# Side-chain swaps in an antibody Fv against a Listeriaceae universal stress protein

The target was a universal stress protein from Listeriaceae, or possibly one domain of it: MNQIFLASDGSPNALNATKEVIKLGAGFSEMQVTVITVIDTSEIKSAALDLKLDKDLLRLKHLKKIENTLGLLREADISHQVEILQGDPAERISQYISEHPADMLVLGSRGLNTIQEIVLGSVSHKLIKQADCPVLVVKR

The starting binder was an antibody Fv: VH: EVKLVESGGDLVKPGGSLKLSCAASGFTFSSYTMSWVRQTPDKRLEWVATIRRRGGIIYYPDSVKGRFTISRDNAKNTLYLQIDSLKSEDTAIYFCARLDGGTIMAYWGQGTSVTVSS VL: DIVMTQSPATLSVTPGDRVSLSCRASQTIINLLHWYQQKSHESPRLLIKFANKLESGIPSRFSGSGSGSDFTLSINSVEPEDVGVYYCQNDFNNRYTFGGGTKLEIK

Backbone model:
Amino acid sequence: MNQIFLASDGSPNALNATKEVIKLGAGFSEMQVTVITVIDTSEIKSAALDLKLDKDLLRLKHLKKIENTLGLLREADISHQVEILQGDPAERISQYISEHPADMLVLGSRGLNTIQEIVLGSVSHKLIKQADCPVLVVKR
Amino acid sequence: EVKLVESGGDLVKPGGSLKLSCAASGFTFSSYTMSWVRQTPDKRLEWVATIRRRGGIIYYPDSVKGRFTISRDNAKNTLYLQIDSLKSEDTAIYFCARLDGGTIMAYWGQGTSVTVSS
Amino acid sequence: DIVMTQSPATLSVTPGDRVSLSCRASQTIINLLHWYQQKSHESPRLLIKFANKLESGIPSRFSGSGSGSDFTLSINSVEPEDVGVYYCQNDFNNRYTFGGGTKLEIK
């Protein structure tokens, strides 16, 4: 049984990671995907300071960000579910993985810069160091 | 033409067991996720089991977990629901449904009636 | 599980009326909301998928709207054959919960 965690913020890099997960699914018919997205602590704090905190609206905002990820998985008939976490993305995703074992964590990287270097986002860099499972970083 | 025909509904006593069947035709059965949905006498619809196309991934609501077992035989184009430890609240019409895209119950059978009565 | 609440429980109308049926989810489900019609002694029939997409073969007088947690099924001119019970259903995270239904009647 293949349990795959896919970290997505709905960005183009996350969609590229989603497409790579779909390719893996061609080889693993029993693959299950948990799509993980995180409401950052700073976003929660900012909404509270504005006296406009509505946790359902924050949840909706983040679900709308990943609609394309979920749509691609659905169109490919890949079994999946969504986990919406709150806190520091790297720490909360690492904690979730320690509590719910997976065969692999899949995430995107930031794109190449002008000098052709591979630039990892700060969350991806921390997850590679902290995760207790194999990590697949999808570049493009 | 997609066709789903349920059978095996009966009058049974509490604590008994029953196995329902759903015969599928008109489509490639092994390519589709299938579900069981029941309709209680008060007309409420309740999803009770889902099985993905190859049978390795199965979902149940908490209300029936441990008593209900969904299975499929792709060689026979047949979906099954085993119901153990029957309770009066299991009295319902049981429909099988074909899910399009693993999510949408686009085709429903006619249903088979289960009555649990002492 | 996500609770789906439908209102009103019963709606009595005259043919030609425009009607709206409400469905509310206990938490956001994006657009993962589908509508079904069940006529007396029949199986449910899919009307609307993904909140607002009309299923093939369904009359254009039916439409759906909403996203997040509040959804509406509209019939812009009720016909006598529209009598029946209407159910909303979410499929969020592989759990398929139905609303309690709205019964549509003709006066």

Binder residues are marked VH or VL and numbered sequentially along each chain; unmarked residues belong to the target. All structures and changes in binding were predictions, not measurements.

The site spanned a helical face, a strand and nearby loops. On the helical face, VL Q27, T28 and I30 in CDR-L1 and VL F92 in CDR-L3 met a patch formed by R59, L60, L63 and E67. VL N93 and N94 hydrogen-bonded to the strand backbone at V82 and H80, respectively. In CDR-H2, VH R52 and R53 formed salt bridges with the loop residue D77, while their neighbors reached S29, E30, Q32 and S79. VH T103 and VL F50 both rested against R74.

Each design was built on, and compared with, the best one so far, called the template.

## Design 1: VL T28I

Our calculations indicated that VL T28I strongly favored complex formation. The threonine in CDR-L1 had lain against R59 and L60. Isoleucine kept those contacts and also reached D56, so fuller coverage of this end of the helix may explain the gain. This design became the template.

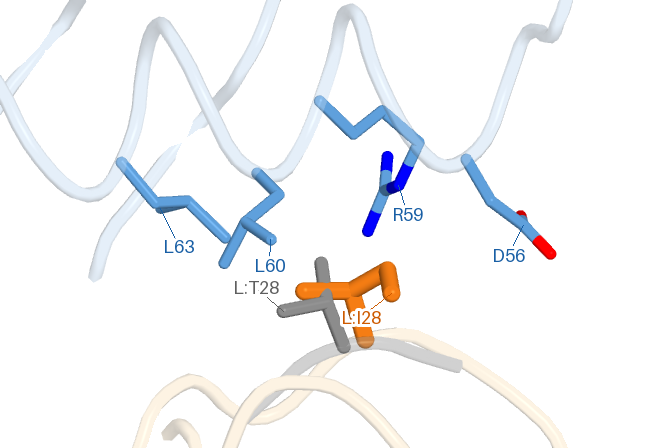
VL T28I near target D56, R59, L60 and L63, with the old side chain gray, the new one orange and target residues blue. In every panel, a dashed line is a polar contact in that particular model; the discussion ignores those that don't recur across predictions.

## Design 2: VH R54V and VL F92I

With VH R54V and VL F92I together, affinity was expected to drop sharply. VH R54 had touched S29, and the ring of VL F92 had rested on L63. The variant could not be placed on the target with confidence. Losing the aromatic surface against L63 was a plausible cost, but the effects of the two swaps could not be separated. Both were dropped.

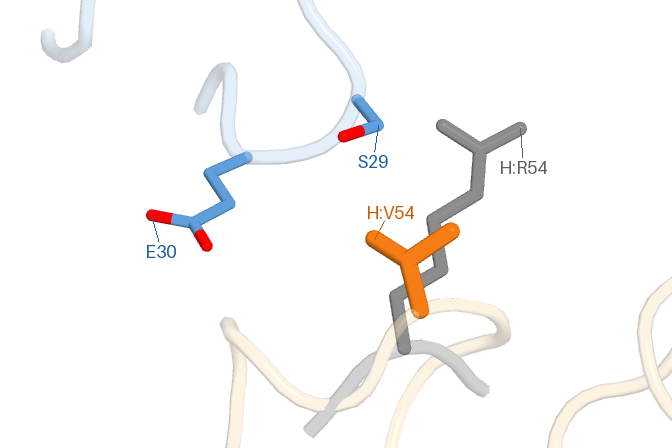
VH R54V beside target S29 and E30.

## Design 3: VH T33W and VL L32F

With VH T33W and VL L32F introduced, predicted affinity fell steeply. VH T33 in CDR-H1 had only grazed D77, as VL L32 in CDR-L1 had grazed R74. No reliable model of the complex emerged. A light contact does not guarantee spare room, and either aromatic ring may have crowded the interface. Neither swap was kept.

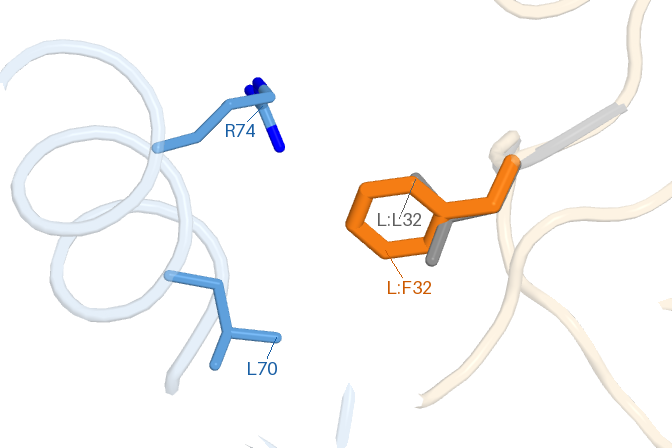
VL L32F laid onto the template's pose, with target L70 and R74.

## Design 4: VL L32Y

Computed affinity after VL L32Y stood far below that of the template. Where leucine had hardly met R74, tyrosine lay against it and hydrogen-bonded to both R74 and H80. These added contacts did not explain the loss. Together with design 3, the result suggested that an aromatic ring suited this position poorly, and leucine stayed.

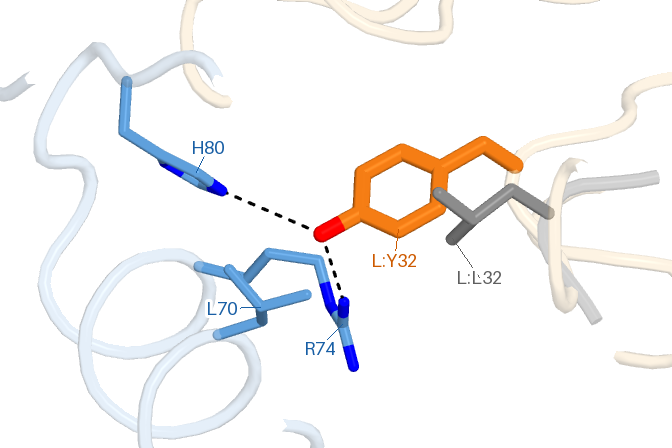
VL L32Y among target L70, R74 and H80.

## Design 5: VH R53I

The calculations indicated that VH R53I strongly disfavored complex formation. The CDR-H2 arginine had formed a salt bridge with D77, whereas isoleucine only brushed that residue. A hydrocarbon side chain offers a carboxylate neither charge nor hydrogen bonds, which probably accounted for the loss. The template was unchanged.

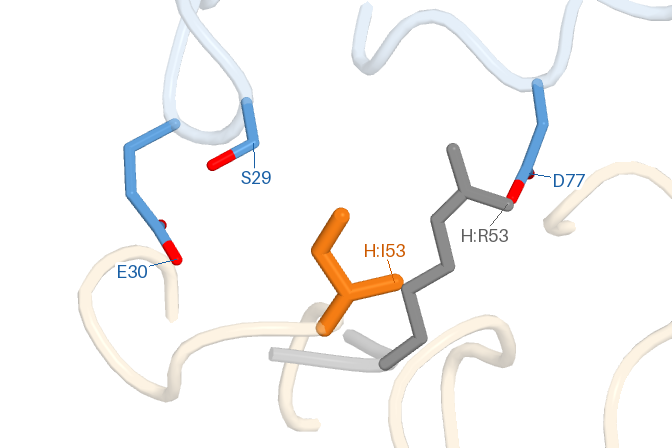
VH R53I with target S29, E30 and D77.

## Design 6: VH R53Y

In the event of VH R53Y, affinity was likewise expected to decrease greatly. Tyrosine can donate a hydrogen bond, but it lacks the positive charge that had paired with D77, and the variant had no dependable binding pose. Size and polarity alone apparently could not replace the salt bridge, so arginine remained.

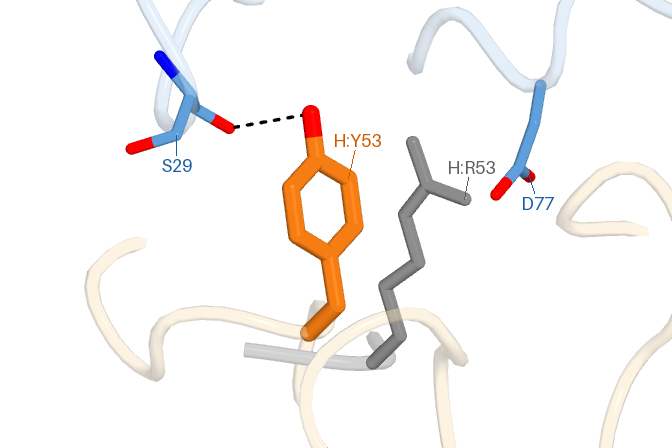
VH R53Y near target S29 and D77.

## Design 7: VH R54P

With VH R54P introduced, modelled affinity rose. Proline touched S29 just as arginine had, so the contacts did not account for the improvement. Because proline restricts the backbone, it may have steadied CDR-H2 next to the arginines that engaged D77. This design became the template.

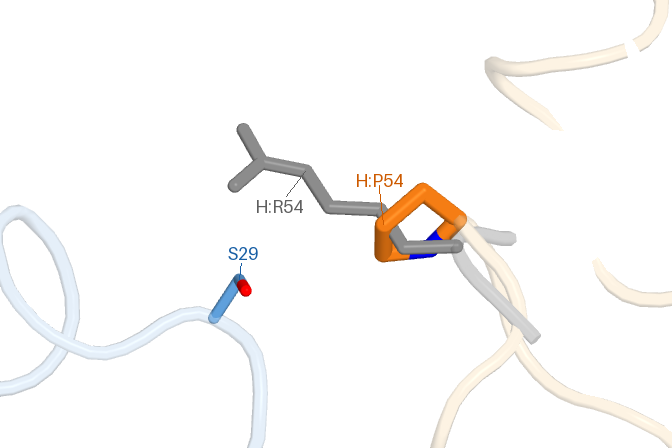
VH R54P next to target S29.

## Design 8: VH R53K

Predicted affinity after VH R53K stood about level with that of the template. Lysine preserved both the packing and the salt bridge with D77, and elsewhere VL N93 gained contact with V82. Set beside the isoleucine and tyrosine results, this pointed to positive charge as the important property here. With no clear gain, the template kept arginine.

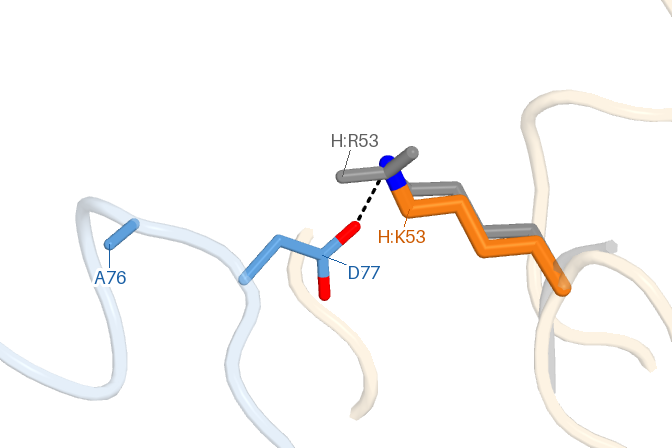
VH R53K beside target A76 and D77.

## Design 9: VL I30K

Our calculations indicated that VL I30K weighed heavily against complex formation. Isoleucine had made a nonpolar contact with L63, and the lysine variant gave no trustworthy pose. Although the acidic E67 lay nearby, a charge next to L63 and the like-charged K64 may have been costly. The swap was discarded.

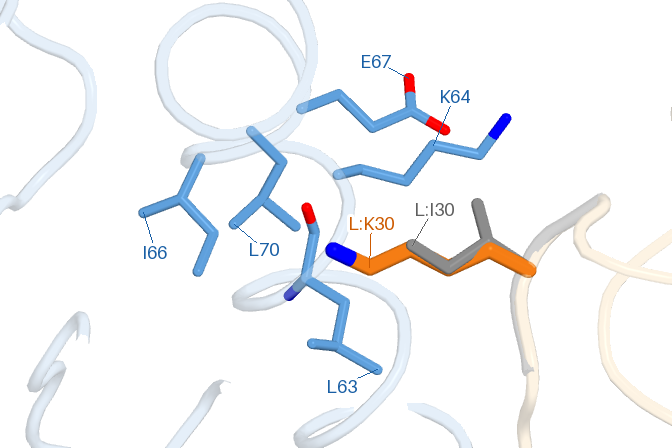
VL I30K laid onto the template's pose, with target L63, K64, I66, E67 and L70.

## Design 10: VL N93Y

With VL N93Y, a large decrease in affinity was expected. The CDR-L3 asparagine had sat against Q81 and hydrogen-bonded to the backbone of V82. With tyrosine, the binding geometry became uncertain. A small amide can approach a strand backbone closely, and the bulky ring probably could not reproduce that fit. Asparagine was retained.

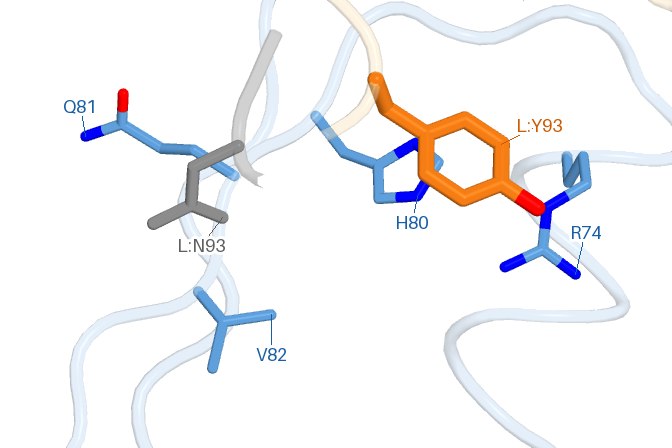
VL N93Y laid onto the template's pose, with target R74, H80, Q81 and V82.

## Design 11: VH G56E and VL I30V

With VH G56E and VL I30V introduced, computed affinity fell. VH G56 had made only slight contact with E30; glutamate pressed against it, bringing negative charges together. The VL valine still touched L63, though with one carbon fewer than isoleucine. Repulsion was a plausible cause, but reduced packing could also have contributed. Neither swap was carried forward.

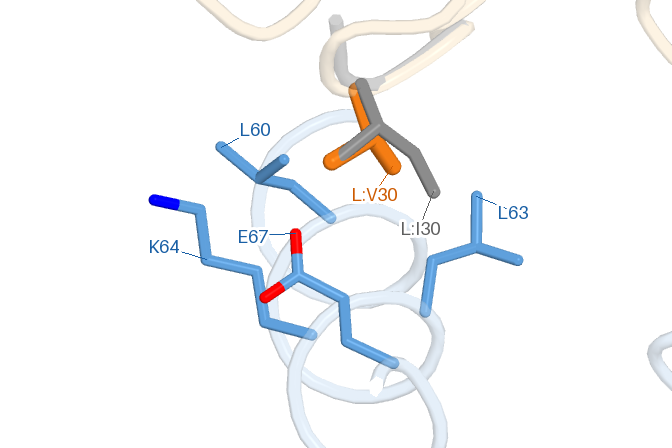
VL I30V near target L60, L63, K64 and E67.

## Design 12: VL Q27L and VL F50M

Modelled affinity after VL Q27L and VL F50M stood above that of the template. At VL 27, a hydrogen bond to R59 gave way to leucine packing. In CDR-L2, methionine took over the ring's contact with R74, and VH T103 gained a hydrogen bond to that same arginine. Arginine has a nonpolar stem that aliphatic side chains can lie along, which may have suited either swap. Their shares were unknown, and both entered the template.

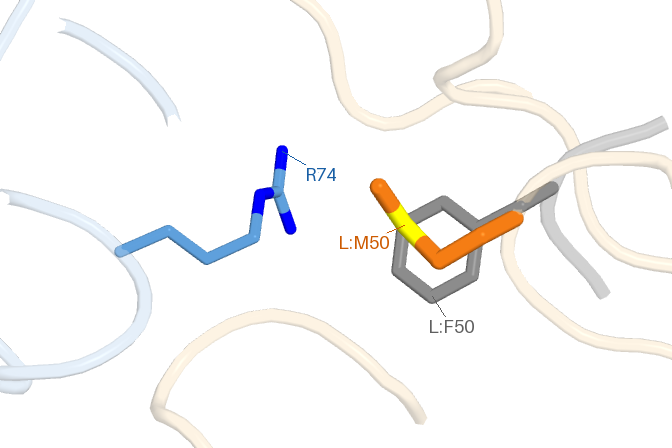
VL F50M beside target R74.

## Design 13: VL I28S

The calculations indicated that VL I28S was roughly neutral toward complex formation. Serine kept the L60 contact and a backbone hydrogen bond to R59, lost the packing on R59, and hydrogen-bonded to D56 through both side chain and backbone. Elsewhere, VL N93 gained contact with V82 and VL I30 lost contact with K64.

Polar bonding seemed to compensate for lost bulk. Isoleucine and serine both engaged D56, which the original threonine had not, so reaching it may have mattered more than hydrophobicity. The template kept isoleucine.

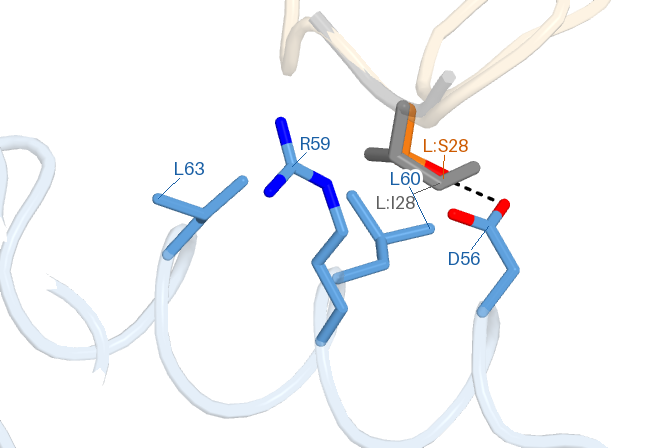
VL I28S with target D56, R59, L60 and L63.

## Design 14: VH G101K and VH T103K

In the event of VH G101K and VH T103K, both in CDR-H3, affinity was expected to increase. VH G101 had only skimmed R74 and D77, whereas lysine lay against E75, forming a salt bridge and a hydrogen bond to its backbone. VH K103 still rested on R74, but lost the threonine's hydrogen bond and placed a like charge nearby. The E75 pairing may have outweighed that cost, although neither swap was tested alone. Both joined the template.

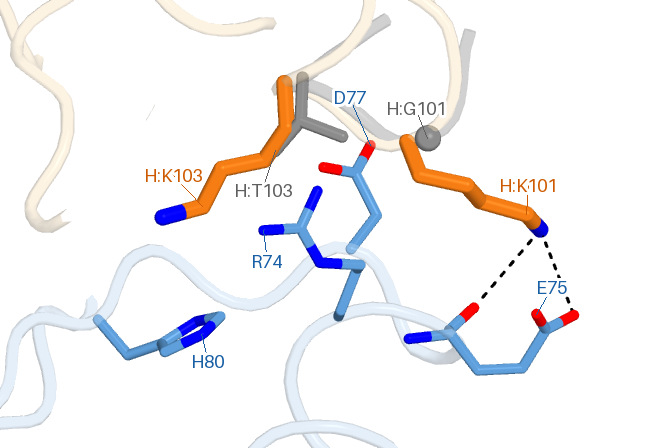
VH G101K and VH T103K with target R74, E75, D77 and H80.

## Design 15: VH Y59E

With VH Y59E introduced, predicted affinity held about steady. The CDR-H2 tyrosine had hydrogen-bonded to S79, while glutamate made no lasting contact with the target. Meanwhile, VH K103 gained a hydrogen bond to the backbone of H80. The S79 bond was therefore either of modest value or compensated for. Tyrosine stayed in the template.

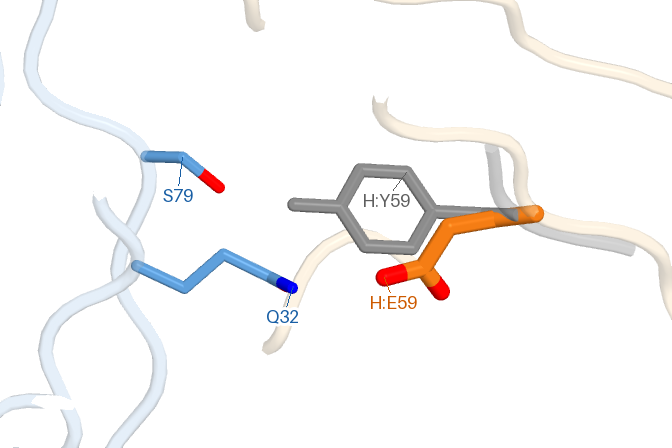
VH Y59E near target Q32 and S79.

## The final design and what the target favored

The best design overall was design 14: VH: EVKLVESGGDLVKPGGSLKLSCAASGFTFSSYTMSWVRQTPDKRLEWVATIRRPGGIIYYPDSVKGRFTISRDNAKNTLYLQIDSLKSEDTAIYFCARLDKGKIMAYWGQGTSVTVSS VL: DIVMTQSPATLSVTPGDRVSLSCRASLIIINLLHWYQQKSHESPRLLIKMANKLESGIPSRFSGSGSGSDFTLSINSVEPEDVGVYYCQNDFNNRYTFGGGTKLEIK

It carried VH R54P, G101K and T103K with VL Q27L, T28I and F50M. Its interface was modelled with confidence, and its predicted affinity stood far above that of the starting Fv.

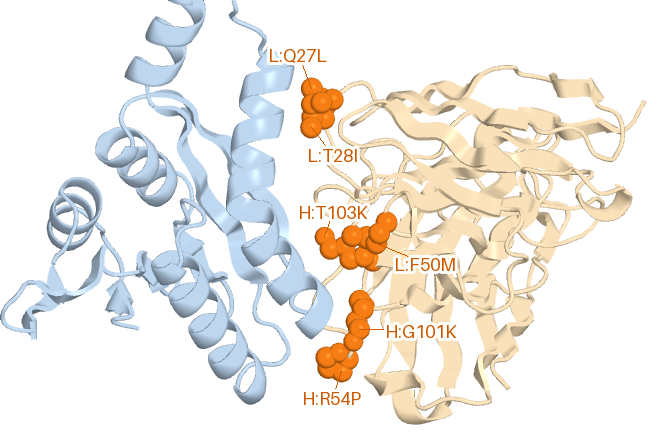
The final complex, with the target pale blue, the binder pale orange and side chains that differ from the start shown as orange spheres.

At the acidic residues D77 and E75, the predictions favored positive charge. VH R52 and R53 paired with D77, and lysine could stand in at VH 53. VH K101 reached E75, though its benefit was seen only alongside VH K103. Proline was preferred to arginine at VH 54, while the tyrosine at VH 59 appeared replaceable.

On the helical face, they favored nonpolar packing around R59, L60 and L63, supplied by VL L27, I30 and F92, with isoleucine or serine at VL 28 to reach D56. R74 was met by VL M50, VH K103 and a salt bridge from VL D91. Along the strand, the small amides of VL N93 and N94 bonded to the backbone, although only the former was tested.

The predictions argued against an uncharged residue at VH 53, lysine at VL 30, and tyrosine at VL 32 or VL 93. More tentatively, because these came only in paired swaps, they also warned against glutamate at VH 56 facing E30, tryptophan at VH 33 and loss of the ring at VL 92.